# A nanobody against the helical face of an ABM domain

The surface covered by this nanobody is a largely helical face of an ABM domain-containing protein from Actinomycetes, bordered by loops and a strand. It is mostly nonpolar, with a glutamate and a lysine supplying charge. All structures and binding effects described here are computed, and only experiments could confirm them.

Target sequence: MSPVIVVATISPKPGEEAAVRDAVLAAIPQVHAEPGCGKYALHEATGDSTDLVMIERWESMEALAAHGKAPALAELGKAIGNLLAAPLDVKTFTAVPAGDDDKGAV

Starting nanobody: QVQLQESGGGLVQAGGSLRLSCAASAAKRLVLLMGWYRQAPGKERAAAAAAYPSGETYAADSVKGRFTISRDNAKNTVYLQMNSLKPEDTAVYYCAADVYTFYLETYWGQGTQVTVSS

A model of the two together, with the target as the first chain:
Amino acid sequence: MSPVIVVATISPKPGEEAAVRDAVLAAIPQVHAEPGCGKYALHEATGDSTDLVMIERWESMEALAAHGKAPALAELGKAIGNLLAAPLDVKTFTAVPAGDDDKGAV
Amino acid sequence: QVQLQESGGGLVQAGGSLRLSCAASAAKRLVLLMGWYRQAPGKERAAAAAAYPSGETYAADSVKGRFTISRDNAKNTVYLQMNSLKPEDTAVYYCAADVYTFYLETYWGQGTQVTVSS
């Protein structure tokens, strides 16, 4: 089973930015405890965008699927799903490792 | 809105073949696992075969070697090639797709009847 990298973009409605960010932050500890979670790290855009980006590593497609159905994400979706300006944008990737093991893979 | 369009069921003699297809209309949302469940009369719905976008596939022991699942990611479509059909394969076959909205939800087709006569 190959690790799966996920890039998830979260776009809050105007005026809901802090509520969305705070709810996502509150969910992180539970997600970190989920089986197969290698990374789950929240990022903010550096320019005018209010988008948030979650960068994730899961040990397998099965681990990612289990995360997708786990309580943390279900509860987060109920709390903030109607506070988003657009549907969650989730993309998956596999690494193309190169160079230094630490620097050349997430 | 997510919709699953199934096709390919029907009546076939034992030893014959059928090919099922299922296309998910998911409006650019990530579709993770796609596959087929089947429900024989008086039985619980059980997994038959499934495929991840990675190309990894799974099949129940009862159908291994006879059923082959394949997936076209560009079309969000899975195909179930069913060979060497037996009367015990008679069931309603339901397409299922796990689609990522905010979390992963399973969507189901309406089901297609496969009947294998002896």

Residues are numbered sequentially along each chain, without an antibody numbering scheme. Each step mutates the parent, meaning the best nanobody so far, and is compared with it.

## CDR2 and CDR3 along the helices

Step 1. What happens when p.Glu56Tyr and p.Thr106Trp are combined? In CDR2, Glu56 lies near the like-charged target Glu62, while Thr106 in CDR3 hydrogen-bonds to target Lys69.

Prediction: The pair is very harmful, and the parent stays. No reliable binding arrangement emerges. The larger rings may be hard to accommodate, but neither can be blamed alone.

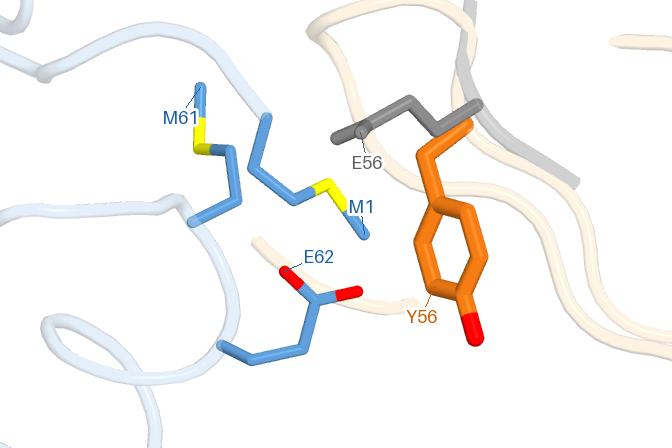
Mutation p.Glu56Tyr is overlaid on the parent's pose, with the old side chain gray, the new one orange, and target Met1, Met61 and Glu62 blue. Throughout, dashed lines are the polar contacts of just the one model drawn; the text follows the consensus of the predictions, so the two can differ.

Step 2. What does p.Ser54Thr do where CDR2 rests against target Met61?

Prediction: It is harmless, but is not kept. Thr54 still meets Met61, as binder Leu32 now does too, so the extra methyl group seems to add little.

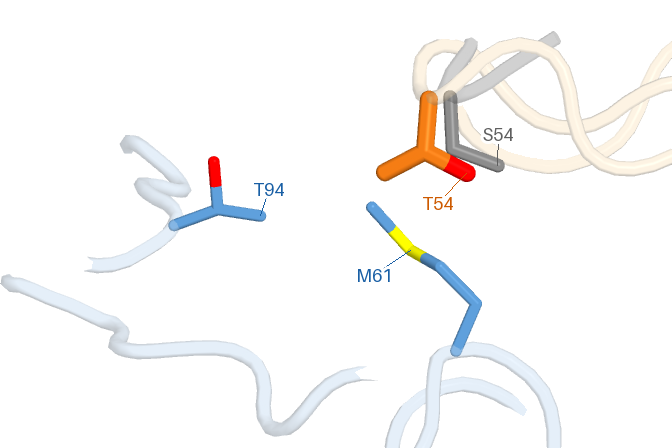
Mutation p.Ser54Thr is shown with target Met61 and Thr94.

Step 3. How do p.Phe102Ile and p.Tyr103Thr fare in CDR3? Phe102 lies against target Leu76, Gly77, Ile80, Leu84 and Leu88, and Tyr103 against target Leu73 and Ala74.

Prediction: Together they are helpful, and both carry forward. Ile102 retains Gly77, Leu84 and Leu88, while Thr103 retains Leu73. Smaller, branched side chains may fit this nonpolar patch more easily, though their contributions cannot be separated.

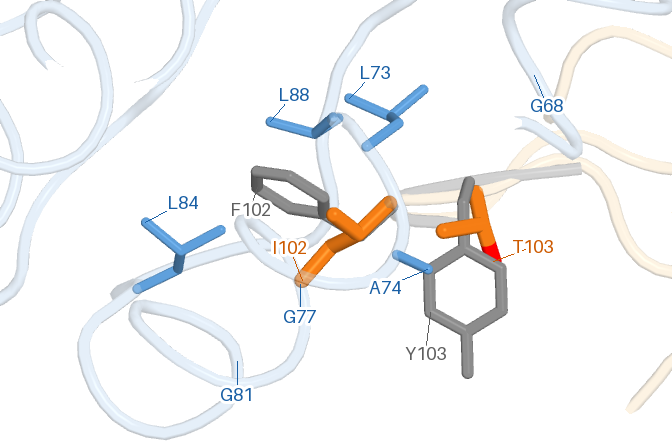
Mutations p.Phe102Ile and p.Tyr103Thr appear with target Leu73, Ala74, Gly77, Leu84 and Leu88.

Step 4. Binder Tyr58 in CDR2 hydrogen-bonds to target Glu62. What follows from p.Tyr58Ser?

Prediction: The swap is harmless and leaves the parent in place. Ser58 makes no lasting contact with the target, suggesting that the hydrogen bond contributes little.

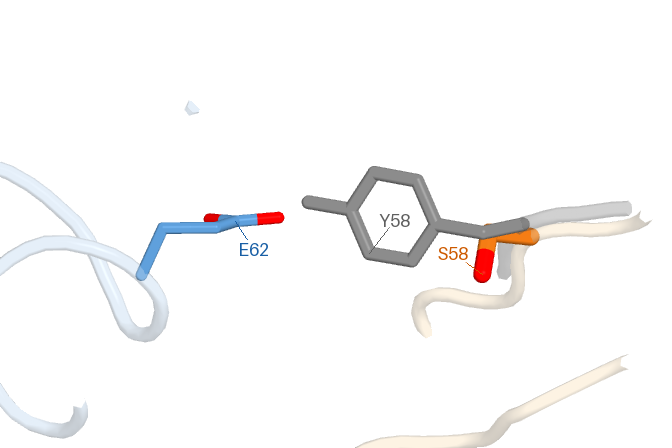
Mutation p.Tyr58Ser is shown with target Glu62.

Step 5. What if Ser54, the CDR2 residue touching target Met61, becomes an amide through p.Ser54Asn?

Prediction: This mutation is helpful and joins the parent. Asn54 touches the same methionine, so the contacts do not explain the gain.

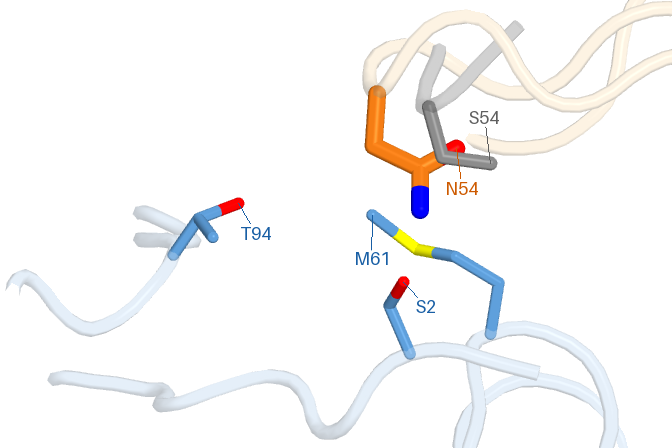
Target Ser2, Met61 and Thr94 are drawn around p.Ser54Asn.

## Around target Met61, Glu62 and Lys69

Step 6. What comes of pairing p.Leu32Phe with p.Tyr52Arg? Leu32 in CDR1 contacts target Leu64 and Ala65, and Tyr52 in CDR2 covers target Met61 and Glu62.

Prediction: The combination is very harmful and is dropped. Phe32 meets Met61 and Leu64, and Arg52 forms a salt bridge with Glu62 but leaves Met61. Binder Asp98 loses its salt bridge to target Lys69, and binder Tyr100 loses target Val90, which suggests a disturbance reaching CDR3.

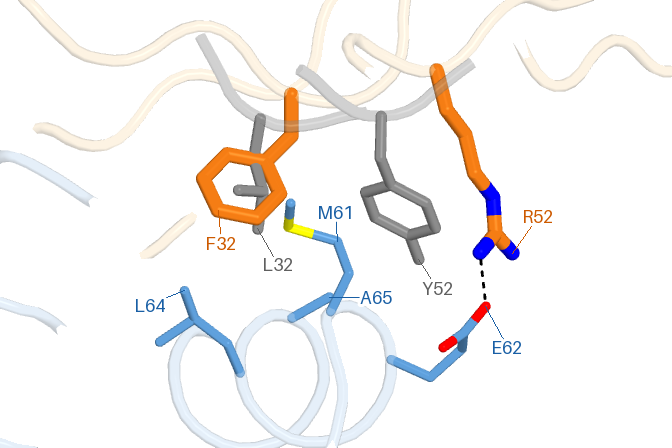
Mutations p.Leu32Phe and p.Tyr52Arg appear with target Met61, Glu62, Leu64 and Ala65.

Step 7. Asp98 in CDR3 forms a salt bridge with target Lys69. What does lengthening it with p.Asp98Glu do?

Prediction: The longer acid is harmless, but is not adopted. The bridge survives while binder Thr106 loses its hydrogen bond to Lys69. Charge may matter more than length here.

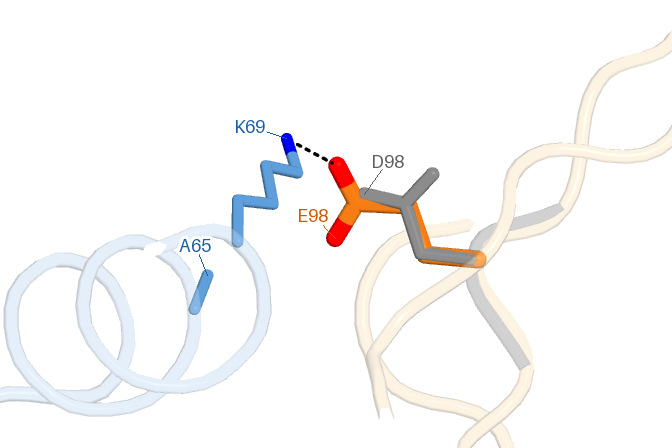
Mutation p.Asp98Glu is shown with target Ala65 and Lys69.

Step 8. How does the design respond to p.Asn54Trp with p.Thr101Asp? Asn54 in CDR2 contacts target Met61, while Thr101 in CDR3 only grazes target Leu88.

Prediction: These mutations are very harmful together and are discarded. The nanobody cannot be placed with confidence. Either a bulky ring or a charge beside nonpolar Leu88 could be responsible.

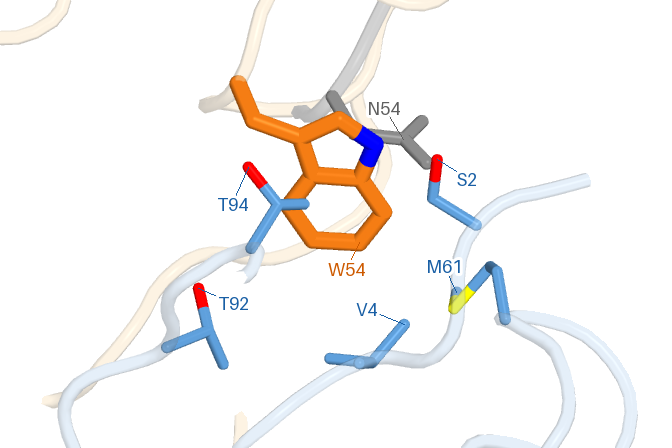
Mutation p.Asn54Trp appears with target Ser2, Val4, Met61, Thr92 and Thr94.

Step 9. Leu104 in CDR3 sits against target Ala65, Gly68 and Lys69, and its backbone hydrogen-bonds to that of Gly68. What is the effect of p.Leu104His?

Prediction: This single mutation is very harmful, so leucine stays. No dependable pose results. A polar, rigid ring probably suits this stretch of helix poorly and may disrupt the backbone bond.

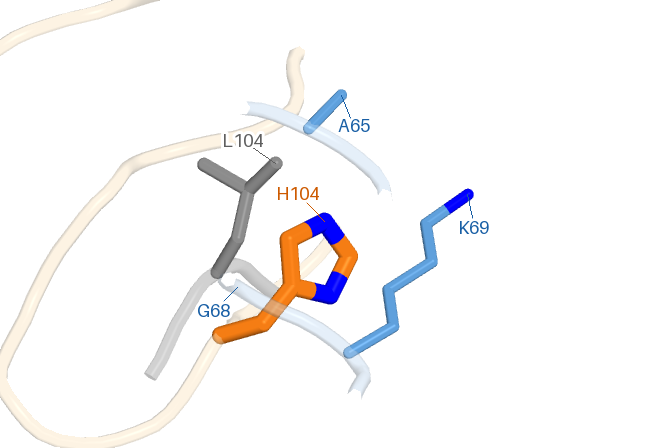
Target Ala65, Gly68 and Lys69 are drawn around p.Leu104His.

Step 10. What do p.Tyr52Trp and p.Glu56Gln do in CDR2? Tyr52 covers target Met61 and Glu62. Glu56, also near Glu62, hydrogen-bonds to the backbone of target Ser2 in this parent.

Prediction: The pair is harmless, and the parent is unchanged. Trp52 keeps both contacts and adds target Ala65, while Gln56 bonds to Glu62 instead of Ser2. Relief of charge repulsion may be offset by other changes.

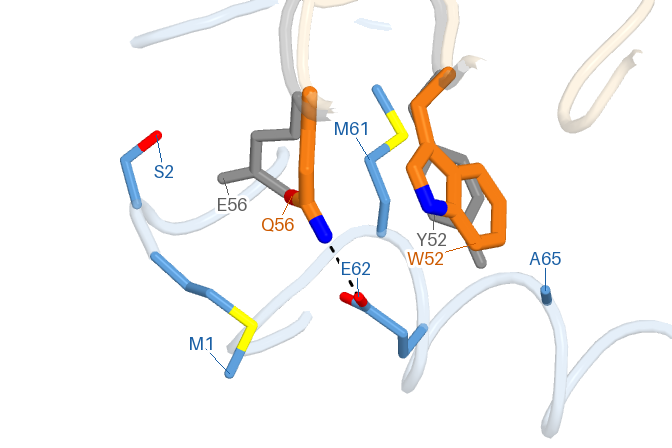
Mutations p.Tyr52Trp and p.Glu56Gln appear with target Ser2, Met61, Glu62 and Ala65.

Step 11. What about p.Tyr58Lys with p.Tyr100Phe? Tyr58 in CDR2 has no persistent target contact in this parent, and Tyr100 in CDR3 lies against target Leu64, Gly68 and Val90.

Prediction: The two are helpful together and enter the parent. Lys58 brushes target Glu62, and Phe100 keeps the tyrosine's contacts. The gain could come from charge attraction, from removing a hydroxyl in nonpolar surroundings, or from both.

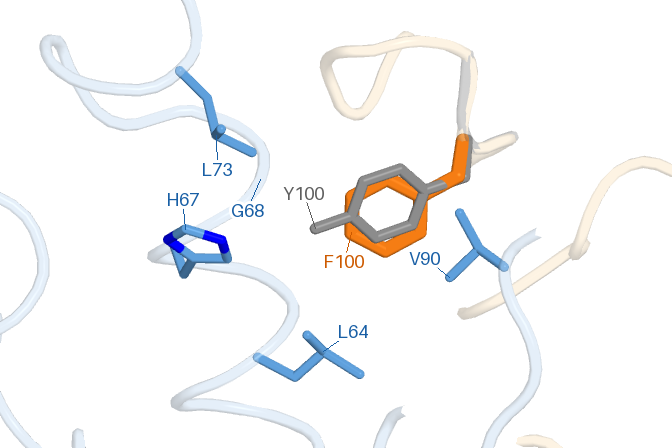
Mutation p.Tyr100Phe is shown with target Leu64, His67, Gly68, Leu73 and Val90.

Step 12. Thr106 in CDR3 hydrogen-bonds to target Lys69. How does adding a charge with p.Thr106Asp turn out?

Prediction: It is harmless and is not carried forward. Asp106 forms a salt bridge with Lys69, but the cost of stripping water from the acid may cancel the attraction.

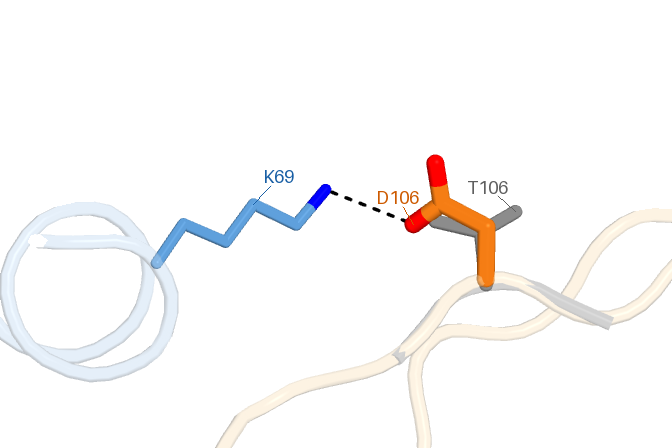
Mutation p.Thr106Asp appears beside target Lys69.

Step 13. How does p.Asp98Glu behave in the current parent, where binder Asp98 still pairs with target Lys69?

Prediction: Again it is harmless, and aspartate stays. Glu98 keeps the salt bridge and binder Thr106 loses its bond to Lys69, so either acid appears adequate.

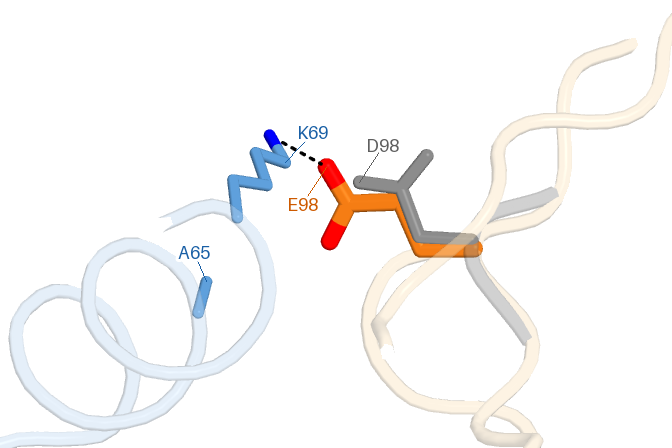
Target Ala65 and Lys69 are drawn with p.Asp98Glu.

## The two ends of the helical face

Step 14. Ile102 in CDR3 now contacts target Gly77, Ile80, Leu84 and Leu88. What does shortening it with p.Ile102Val do?

Prediction: Valine is harmless, though it does not displace the parent. It touches target Leu76 and Gly77 and gives up the others, suggesting that this patch accepts more than one nonpolar fit.

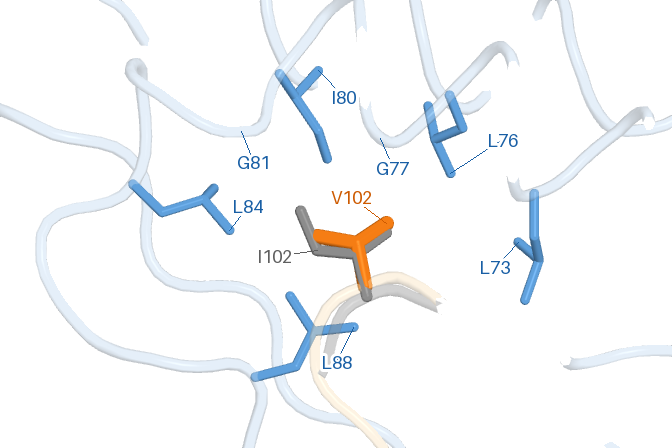
Mutation p.Ile102Val is shown with target Leu76, Gly77, Ile80, Leu84 and Leu88.

Step 15. What does p.Tyr52Arg do alone, replacing the CDR2 ring that covers target Met61 and Glu62?

Prediction: Arginine is very harmful and is rejected. It only skims target Met61, Glu62 and Ala65. Binder Leu30 gains target Thr92, but binder Phe100 and Thr106 lose target Val90 and Lys69, respectively. Losing the ring probably changes how the nanobody sits, which may also account for step 6.

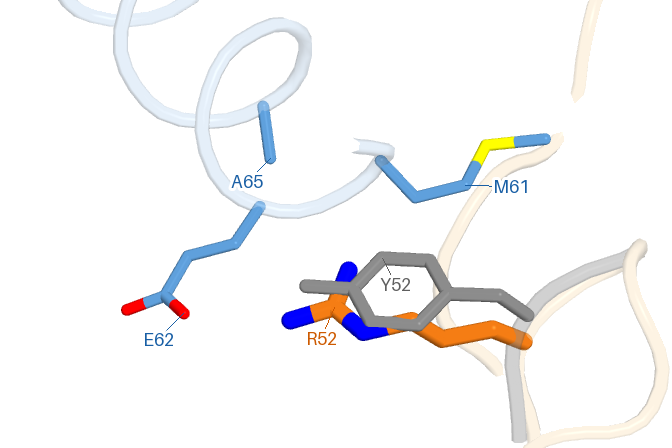
Mutation p.Tyr52Arg appears with target Met61, Glu62 and Ala65.

Step 16. How does p.Tyr52His fare at the same contact with target Met61 and Glu62?

Prediction: Histidine is harmful, though less so than arginine, and tyrosine stays. His52 touches Met61 and hydrogen-bonds to Glu62, while binder Leu30 gains target Thr92. The new bond apparently cannot replace the broader aromatic surface.

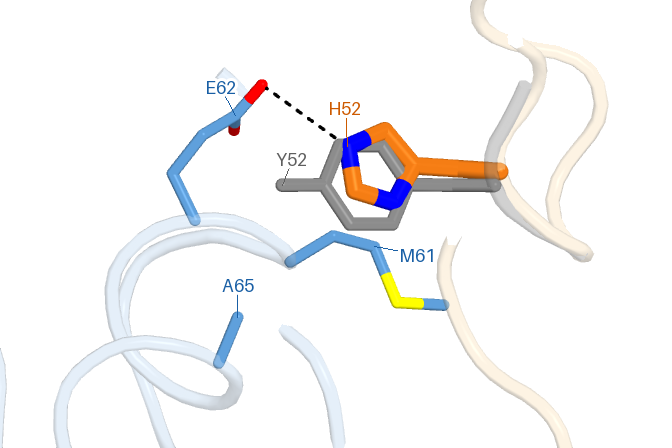
Target Met61, Glu62 and Ala65 are drawn around p.Tyr52His.

## The whole interface

The best design comes from step 11 and carries p.Ser54Asn, p.Tyr58Lys, p.Tyr100Phe, p.Phe102Ile and p.Tyr103Thr. Relative to the start, this set is predicted to be very helpful, and the interface is modelled with confidence.

Final nanobody: QVQLQESGGGLVQAGGSLRLSCAASAAKRLVLLMGWYRQAPGKERAAAAAAYPNGETKAADSVKGRFTISRDNAKNTVYLQMNSLKPEDTAVYYCAADVFTITLETYWGQGTQVTVSS

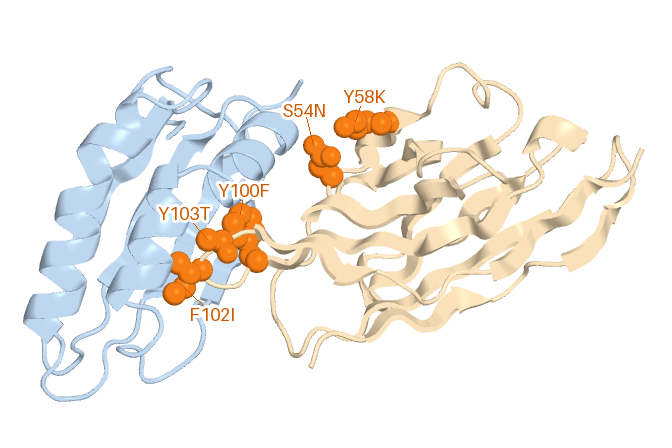
The final complex shows the target in pale blue and the binder in pale orange, with side chains that differ from the start as orange spheres.

What does this target want from a binder? The predictions favor a nonpolar core, with binder Leu104 against target Ala65, Gly68 and Lys69, and binder Phe100 against target Leu64, Gly68 and Val90. Binder Leu30 and Leu32 flank it. The compact binder pair Ile102 and Thr103 is preferred to the original aromatics, and valine also serves at 102.

In CDR2, the predictions favor a large aromatic at 52 over target Met61 and Glu62, and asparagine at 54. Position 58 is tolerant, with lysine favored in combination with Phe100. Target Lys69 is met by either acid at binder position 98 and by threonine or aspartate at 106.

The mutations to avoid are histidine at 104 and arginine or histidine at 52, along with the pairs Tyr56 with Trp106 and Trp54 with Asp101. A new salt bridge or hydrogen bond is no assurance of better predicted binding, especially when it comes at the cost of nonpolar contact.